# Mutational series of a minibinder against a Paraburkholderia DUF1488 protein

A loop phenylalanine, flanked by glycines, marks the binding site on the target, a DUF1488 domain-containing protein from Paraburkholderia. The site also takes in tyrosine-bearing strands and a short helix near the N-terminus. The binder is a helical protein of 93 residues.

Target sequence: MPDLPYPLLSDRIVLDKDRTKTHFTAPTLTTDSSVWFSAYGFGWGYCAFALPAEVMCEGLGAADQTPRQLVLAFELGKHHLRKAIAEKQLPRTGERITLCAADL

Starting binder sequence: MSKEEKKEKEELRKLSPEEKEKLKQELLEEKEDKAMKKSKQGFKSFKHILKALYDELIRQGMSPKQAKKEIALVKKTLRKEMREVIDEYFDNL

Predicted starting complex, target first:
């Protein structure tokens, strides 16, 4: 394909972790009432996470362990989750990381 | 800022809205094709990230139908974010 007419322009427009934010996939609820999700971002890829139901209640304000309350707490807690995840060492192999209340 | 960068910005400021839109779209497509630099997982392109995440969504318990729907949302989300960064650059010319 032909290159852009401004050869230096693409290099000036940087899309990396510092310029983009972490996004989350839709959560999946396990039979144990854990909340499973993945985080992703342009520039770094993805990482899989698990939030036990008790952590959802203690750390993200879920009122109970019903699916509605777990999903609501996940949606309302995304900013908090982004901060917590930004401090973690991400695994190279994509293994699922279980978050605990101390991580939040 | 280099002399070449200043000249380039002056030329960009003269573009019509249609010309800017075409260039923004070409930039977006180029960013999708280029390797994501500094990725901890070592992915080479936007397409490779989407495939790897699709496989993870299957492991997460989604059906193939739901995973494809979710990947479409991921793609839309990342394209929107890329476009917003591009728009910001042009808005600050």
């Amino acid at each position: 394909m032909p290159d852009l007419p401004y050869p230096l322009l693409s290099d000036r427009i940087v899309l990396d972790k510092d310029r983009t934010k972490t996004h989350f996939t839709a959560p999946t609820l396990t039979t144990d009432s854990s909340v499973w999700f993945s985080a992703y971002g342009f520039g770094w890829g993805y990482c899989a996470f698990a939030l036990p139901a008790e952590v959802m209640c203690e750390g993200l304000g879920a009122a109970d362990q019903t699916p509605r309350q777990l999903v609501l707490a996940f949606e309302l807690g995304k900013h908090h989750l982004r901060k917590a995840i930004a401090e973690k060492q991400l695994p190279r192999t994509g293994e699922r990381i279980t978050l605990c209340a101390a991580d939040l | 800022m280099s002399k070449e960068e200043k000249k380039e910005k002056e030329e960009l400021r003269k573009l019509s809205p249609e010309e800017k839109e075409k260039l923004k779209q070409e930039l977006l497509e180029e960013k999708e094709d280029k390797a994501m630099k500094k990725s901890k997982q070592g992915f080479k392109s936007f397409k490779h990230i989407l495939k790897a995440l699709y496989d993870e969504l299957i492991r997460q318990g989604m059906s193939p139908k739901q995973a494809k729907k979710e990947i479409a949302l991921v793609k839309k989300t990342l394209r929107k974010e890329m476009r917003e960064v591009i728009d910001e650059y042009f808005d600050n010319l």

Nothing here has been measured: all structures and effects on binding are computed predictions. Mutations always refer to the binder, and each variant is built from, and compared with, the best design so far.

## 1. p.Glu81Asp

Binder Glu81, in helix 4, touches target Thr20 and hydrogen-bonds to His23 and the Lys21 backbone. When introduced into this binder, p.Glu81Asp improves predicted binding and is carried forward. Aspartate gives up the Lys21 bond, keeps the other contacts and settles against target His23 and Phe42. The shorter acid may fit more closely in this particular design.

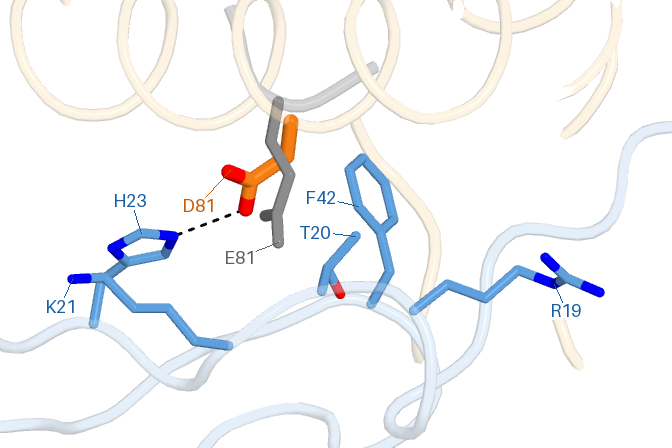
p.Glu81Asp, with the old side chain gray, the new one orange and target residues, including Thr20, His23 and Phe42, blue. Dashes in these pictures mark polar contacts in a single prediction; the description keeps to bonds found in a majority of the models.

## 2. p.Val74Phe

Val74, also in binder helix 4, rests against target Tyr40. The p.Val74Phe mutation leaves the design a far weaker predicted binder. The variant cannot be placed reliably on the target, so its contacts are unknown. A plausible cause is that the ring is too large for the space valine occupies.

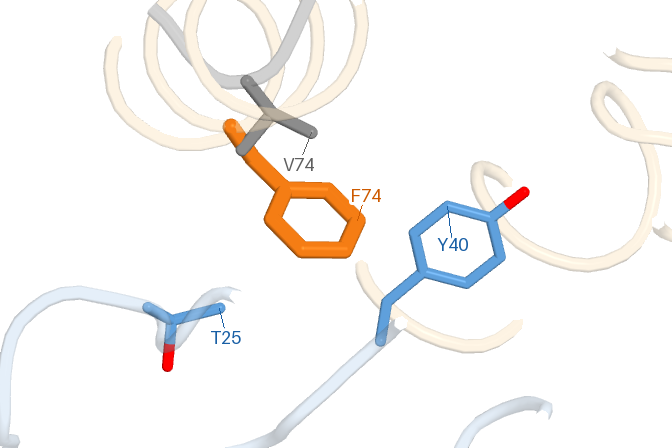
p.Val74Phe beside target Thr25 and Tyr40.

## 3. p.Glu5Ser and p.Met82Asp

Binder Glu5, in helix 1, forms a salt bridge with target Arg12, while Met82, in helix 4, contacts target Leu15 and Phe42. Next to the best design so far, the variant with p.Glu5Ser and p.Met82Asp is predicted to bind far worse. No dependable model of the complex emerges. Removing an ion pair and placing a charge among nonpolar residues could both be costly, but their effects cannot be separated.

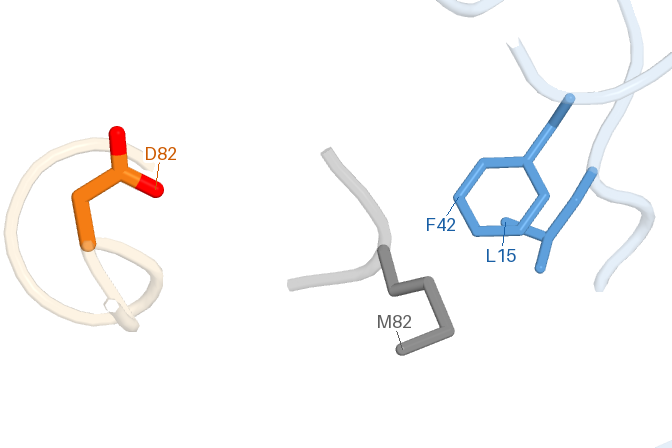
p.Met82Asp near target Leu15 and Phe42, with the variant laid onto the earlier design's pose.

## 4. p.Glu30Ile and p.Lys40Arg

Glu30, in binder helix 2, touches target Leu4; Lys40, in the following loop, has no consistent partner. If p.Glu30Ile and p.Lys40Arg are engineered into this binder, the target is expected to find it a tighter partner, and both are retained. Ile30 still meets Leu4, and Arg40 reaches target Trp44 and Leu90. Binder Glu32 and Ala35 gain contact with target Phe42, and binder Lys34 pairs with target Asp11, although helix 4 sheds some packing. A better nonpolar match, an anchored loop or both may be responsible.

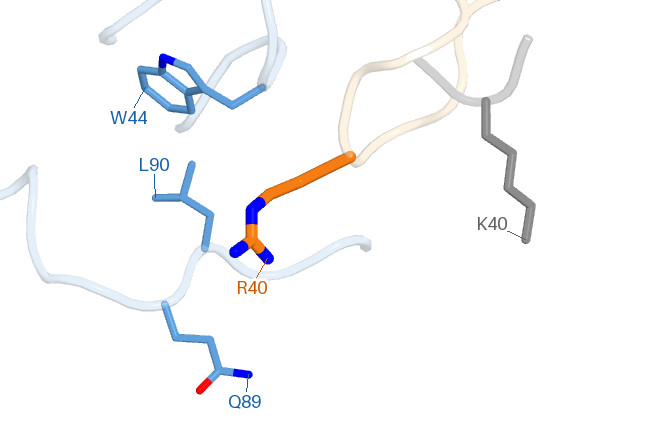
p.Lys40Arg near target Trp44, Gln89 and Leu90, with the old binder laid onto the new pose.

## 5. p.Val74Ser

Binder Val74 offers target Tyr40 a small, branched, nonpolar surface. With p.Val74Ser, the design ranks below the best design so far in predicted binding. Serine still touches Tyr40 and hydrogen-bonds to it, but binder Glu70 loses its hold on target Thr25 and Ala26. The new bond probably fails to repay the loss of hydrophobic surface and neighbouring contacts.

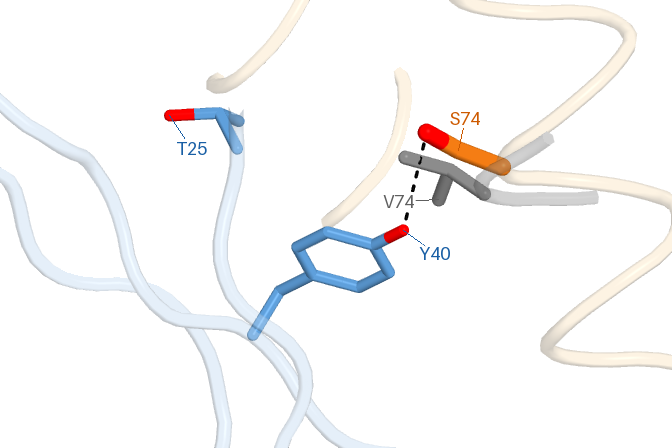
p.Val74Ser with target Thr25 and Tyr40.

## 6. p.Glu32Leu

Glu32, in binder helix 2, lies against target Phe42. Introducing p.Glu32Leu improves modelled binding, and the mutation is kept. Leucine meets the same residue, while binder Arg40 gains hydrogen bonds with target Leu90 and Arg92, and binder Phe46 loses touch with Phe42. A hydrocarbon side chain likely suits the aromatic ring better than a carboxylate, which is costly to strip of water.

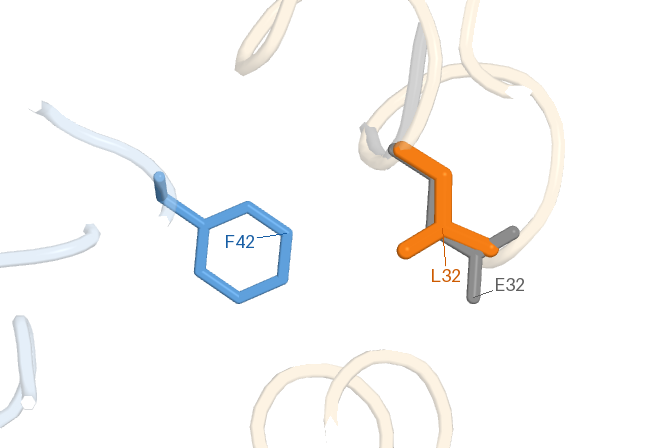
p.Glu32Leu next to target Phe42.

## 7. p.Ala52Trp

Ala52, in binder helix 3, only grazes target Tyr46. The p.Ala52Trp mutation yields a weaker binder in the prediction. Tryptophan reaches target Tyr46 and Gly94, but binder Ile49 parts from target Gly45, and binder Leu53 from target Tyr40. The bulky indole may prop the helix away from its other partners.

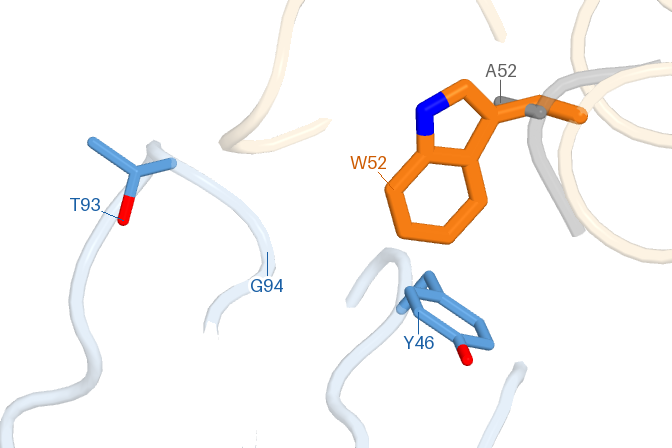
p.Ala52Trp with target Tyr46, Thr93 and Gly94.

## 8. p.Asp81Glu

Binder Asp81 now holds only a hydrogen bond to target His23. Compared with the best design so far, the p.Asp81Glu reversion is computed to bind about equally well, so aspartate stays. Glutamate keeps that bond, recovers the one to the target's Lys21 backbone and touches Thr20 and Phe42. Aspartate's earlier advantage seems to depend on the surrounding design, though the contacts do not show why.

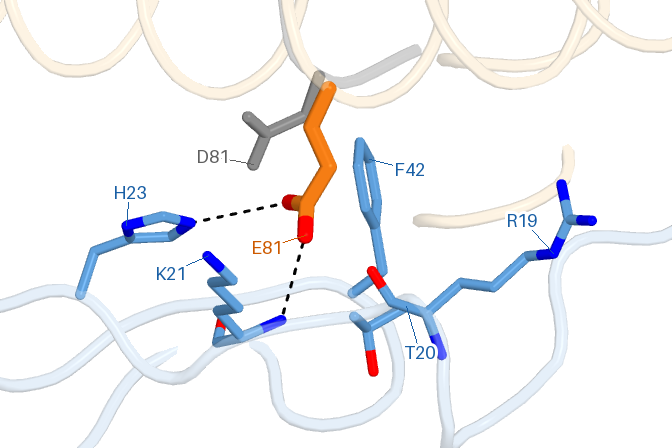
p.Asp81Glu among target Thr20, Lys21, His23 and Phe42.

## 9. p.Val74Phe

Binder Val74 still contacts target Tyr40, in a design that now includes Ile30, Leu32 and Arg40. If p.Val74Phe is built into this background, the target is expected to find it a much looser partner. Phenylalanine does meet Tyr40, but binder Arg40 loses its hydrogen bonds with target Gly43, Leu90 and Arg92, bonding to Lys88 instead. Making room for the ring apparently disturbs other parts of the interface.

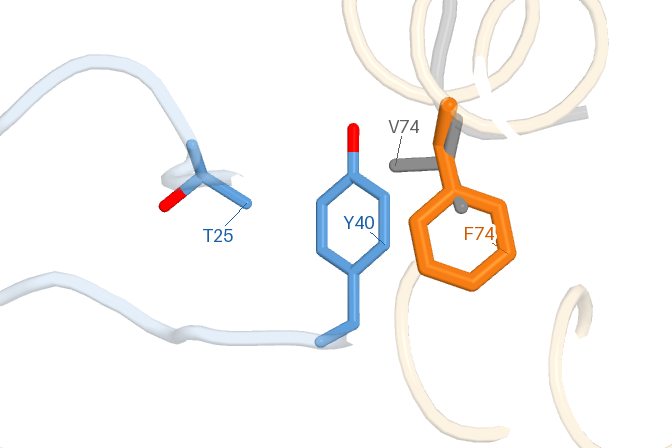
p.Val74Phe near target Thr25 and Tyr40.

## 10. p.Leu12Ile

Leu12, in binder helix 1, sits against target Tyr6 and Leu9. With p.Leu12Ile, predicted binding ranks alongside that of the best design so far, and leucine is retained. Isoleucine touches the same residues, suggesting that this nonpolar patch accepts either branching pattern.

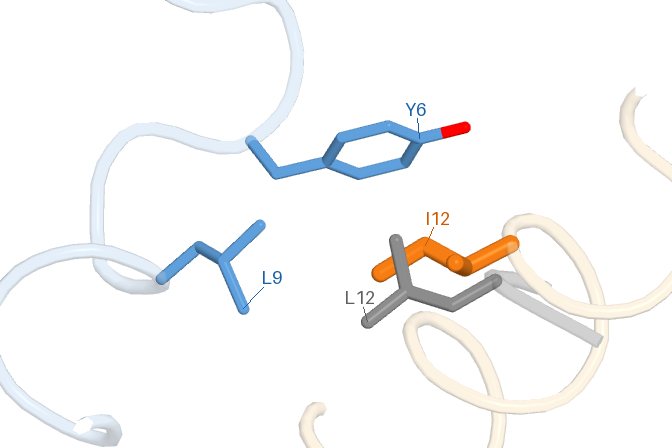
p.Leu12Ile beside target Tyr6 and Leu9.

## 11. p.Glu56Phe

Glu56, in binder helix 3, lies along target Tyr46 and Ala48 and forms a salt bridge with Arg96. When introduced here, p.Glu56Phe severely impairs predicted binding. The ring touches those residues and target Gly94 but cannot make the ion pair, and binder Leu53 loses target Tyr40. Leaving Arg96 without its countercharge is a likely cost, perhaps compounded by bulk.

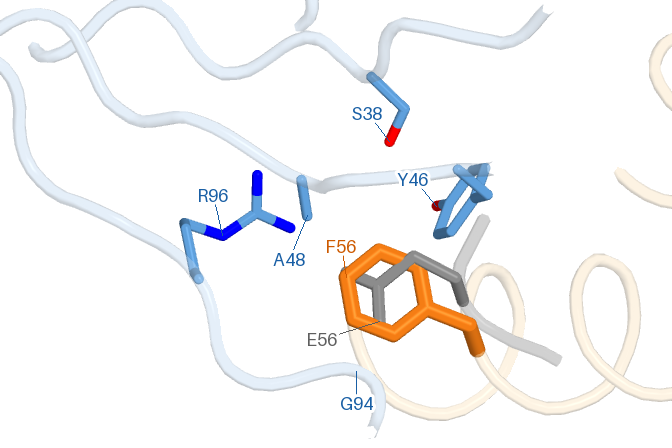
p.Glu56Phe with target Tyr46, Ala48, Gly94 and Arg96.

## 12. p.Tyr89Phe

Tyr89, late in binder helix 4, contacts target Leu9, Arg12 and Ile13. The p.Tyr89Phe mutation leaves an about equally good predicted binder and is not adopted. Phenylalanine preserves these contacts, so the ring probably does the work, with little help from the hydroxyl.

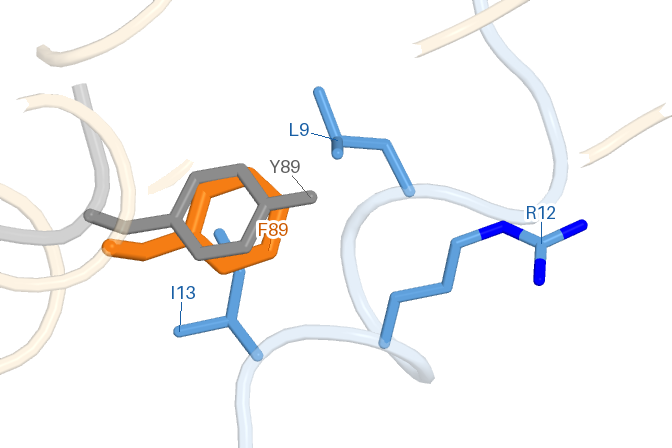
p.Tyr89Phe against target Leu9, Arg12 and Ile13.

## 13. p.Lys31Met and p.Asp81Glu

Lys31, in binder helix 2, hydrogen-bonds to the backbone of target Ser10 and Ile13, and binder Asp81 bonds to target His23. Next to the best design so far, the variant with p.Lys31Met and p.Asp81Glu is predicted to bind worse. Met31 touches target Ile13 and Leu15 without the backbone bonds, while Glu81 keeps His23 and adds Thr20 and Lys21. Binder Leu32, Ala35 and Met36 all lose target Phe42. Since p.Asp81Glu alone is neutral in variant 8, loss of the lysine's amino group is the likelier cause.

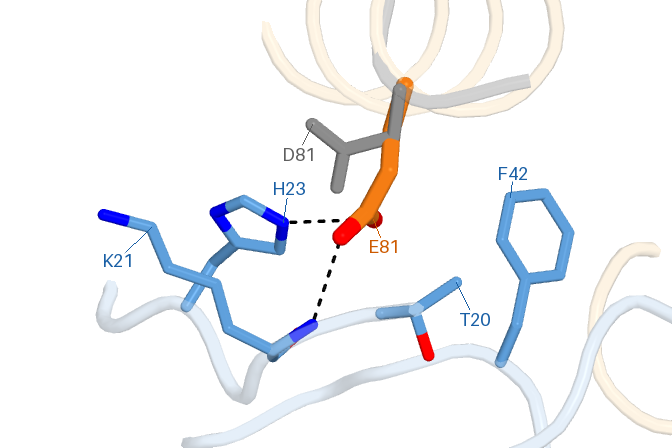
p.Asp81Glu in the double variant, with target Thr20, Lys21, His23 and Phe42.

## 14. p.Val74Ile

Binder Val74, which faces target Tyr40, grows by one carbon in p.Val74Ile. With this mutation built in, the target is expected to find the binder an essentially unchanged partner, and valine stays. Isoleucine maintains the Tyr40 contact, although binder Glu70 no longer leans on target Thr25. The position appears to tolerate modest aliphatic growth, unlike a ring or a small polar group.

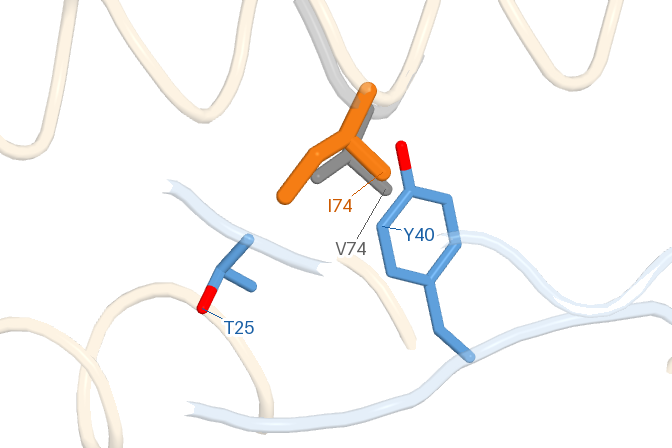
p.Val74Ile beside target Thr25 and Tyr40.

## 15. p.Gln41Trp and p.Met82Trp

Gln41, in the binder loop, hydrogen-bonds to the backbone of target Tyr46 and Arg92, and binder Met82 touches target Phe42. With p.Gln41Trp and p.Met82Trp, the variant ranks far below the best design so far in computed binding. Trp41 contacts target Gly45 and Tyr46 but forfeits those bonds, and binder Arg40 loses its backbone link to target Gly43. Trp82 spreads over target Ile13, Val14, Leu15 and Phe42. Lost loop bonds or crowding may outweigh the added surface; neither mutation can be singled out.

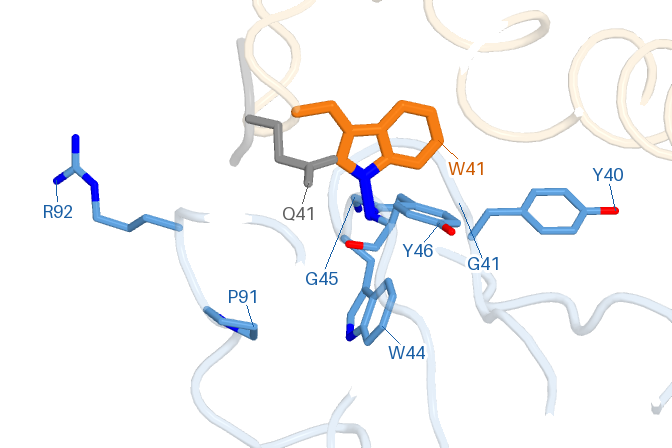
p.Gln41Trp near target Trp44, Gly45, Tyr46 and Arg92.

## 16. p.Glu88Asp

Glu88, in binder helix 4, forms a salt bridge with target Arg19. Introducing p.Glu88Asp has no appreciable effect on predicted binding, so glutamate remains. The shorter acid makes the same bridge, presumably because the flexible arginine can adjust.

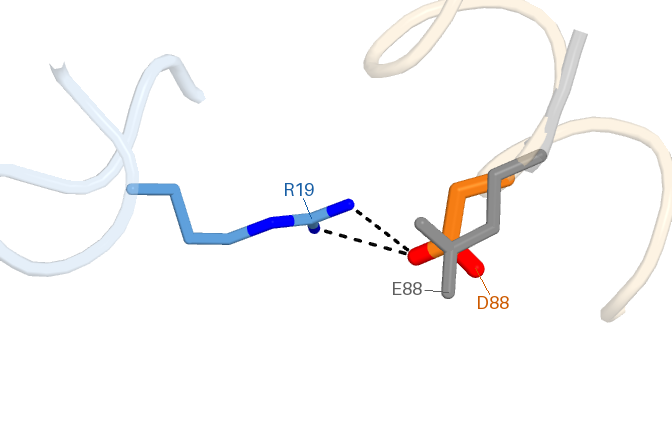
p.Glu88Asp with target Arg19.

## 17. p.Arg40Gly

Binder Arg40 lies against target Trp44. Its main chain hydrogen-bonds with target Gly43, Trp44 and Arg92, and its side chain with the backbone of Tyr46, Leu90 and Pro91. The p.Arg40Gly mutation leaves a weaker predicted binder. Glycine holds no lasting contact, the binder shifts on the target, and its Lys34 loses target Ser10 and Asp11. Removing the side chain while making the loop more flexible probably releases an anchor.

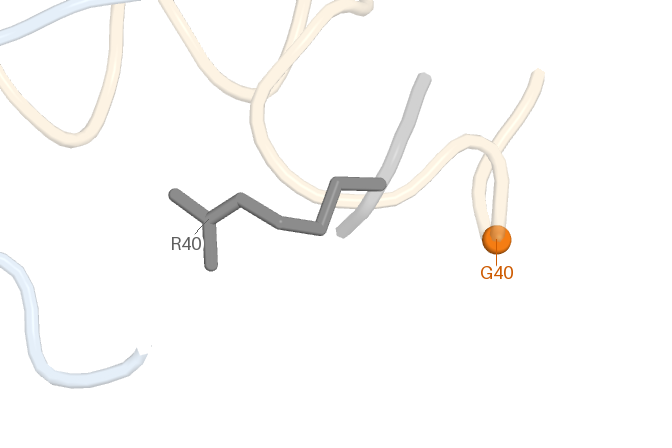
p.Arg40Gly, with the old binder laid onto the new pose and no target residue close enough to draw.

## 18. p.Gln60Ala and p.Glu88Gln

Gln60, in binder helix 3, touches target Trp36 and Phe37, while binder Glu88 pairs with target Arg19. Relative to the best design so far, the variant with p.Gln60Ala and p.Glu88Gln is modelled to bind about equally well, and neither mutation is kept. Ala60 retains Trp36 and bonds through its backbone to target Thr28, whereas Gln88 merely brushes Arg19. Neither original side chain seems essential, although opposing effects could cancel.

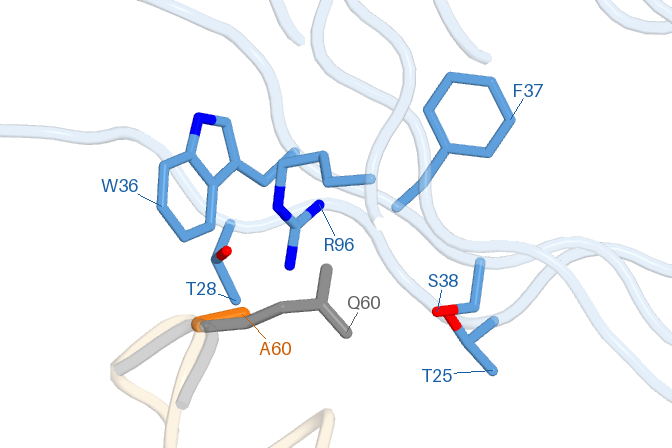
p.Gln60Ala near target Thr28, Trp36 and Phe37.

## 19. p.Ile49Phe

Ile49, in binder helix 3, contacts target Gly45. If p.Ile49Phe is engineered into this binder, the target is predicted to find it a tighter partner, and the mutation is retained. Phenylalanine keeps Gly45 and extends to target Tyr40 and Tyr46, although binder Arg40 loses its bond to target Arg92. Glycine's lack of a side chain likely leaves room for a ring beside the tyrosines.

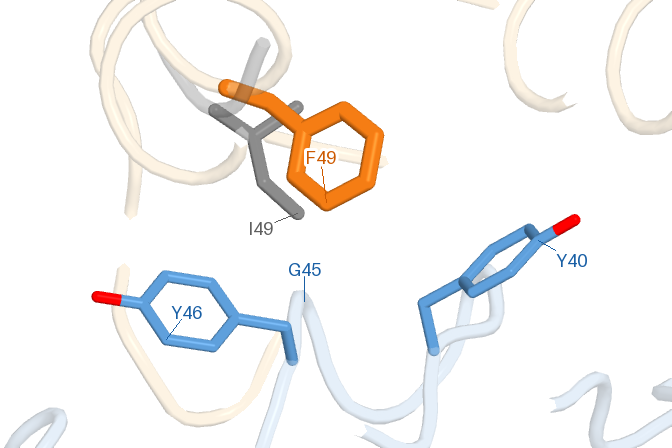
p.Ile49Phe with target Tyr40, Gly45 and Tyr46.

## The resulting design and the target's preferences

Variant 19 is the best design overall. It carries p.Glu30Ile, p.Glu32Leu, p.Lys40Arg, p.Ile49Phe and p.Glu81Asp, and is predicted to bind far better than the starting design.

Final binder sequence: MSKEEKKEKEELRKLSPEEKEKLKQELLEIKLDKAMKKSRQGFKSFKHFLKALYDELIRQGMSPKQAKKEIALVKKTLRKDMREVIDEYFDNL

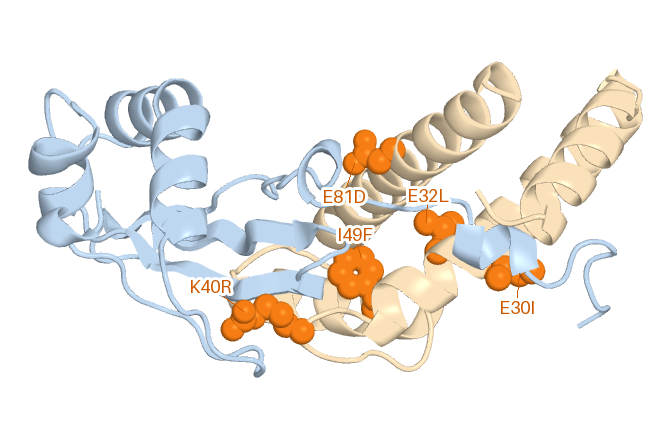
The final complex, with the target pale blue, the binder pale orange and side chains that differ from the start as orange spheres.

The predictions favor nonpolar side chains sized to fit the target's aromatic residues. On the binder, these are leucine at 32 against target Phe42, phenylalanine at 49 against target Tyr40, Gly45 and Tyr46, and valine or isoleucine at 74 against target Tyr40. Binder Ile30 and Met82 fit this pattern, though neither position is tested alone.

Around that packing, the predictions favor polar anchors on the binder: Arg40 in the loop, Glu56 opposite target Arg96 and, on the less direct evidence of double variants, Lys31 and Gln41 bonded to the target backbone. Conservative exchanges at binder positions 12, 88 and 89 are tolerated, and either acid serves at 81 in the later background.

The changes to avoid are large rings at binder positions 52, 56 and 74, serine at 74 and glycine at 40. More generally, the predictions disfavor trading a polar anchor for extra nonpolar contact, or adding bulk that costs neighbouring residues their partners.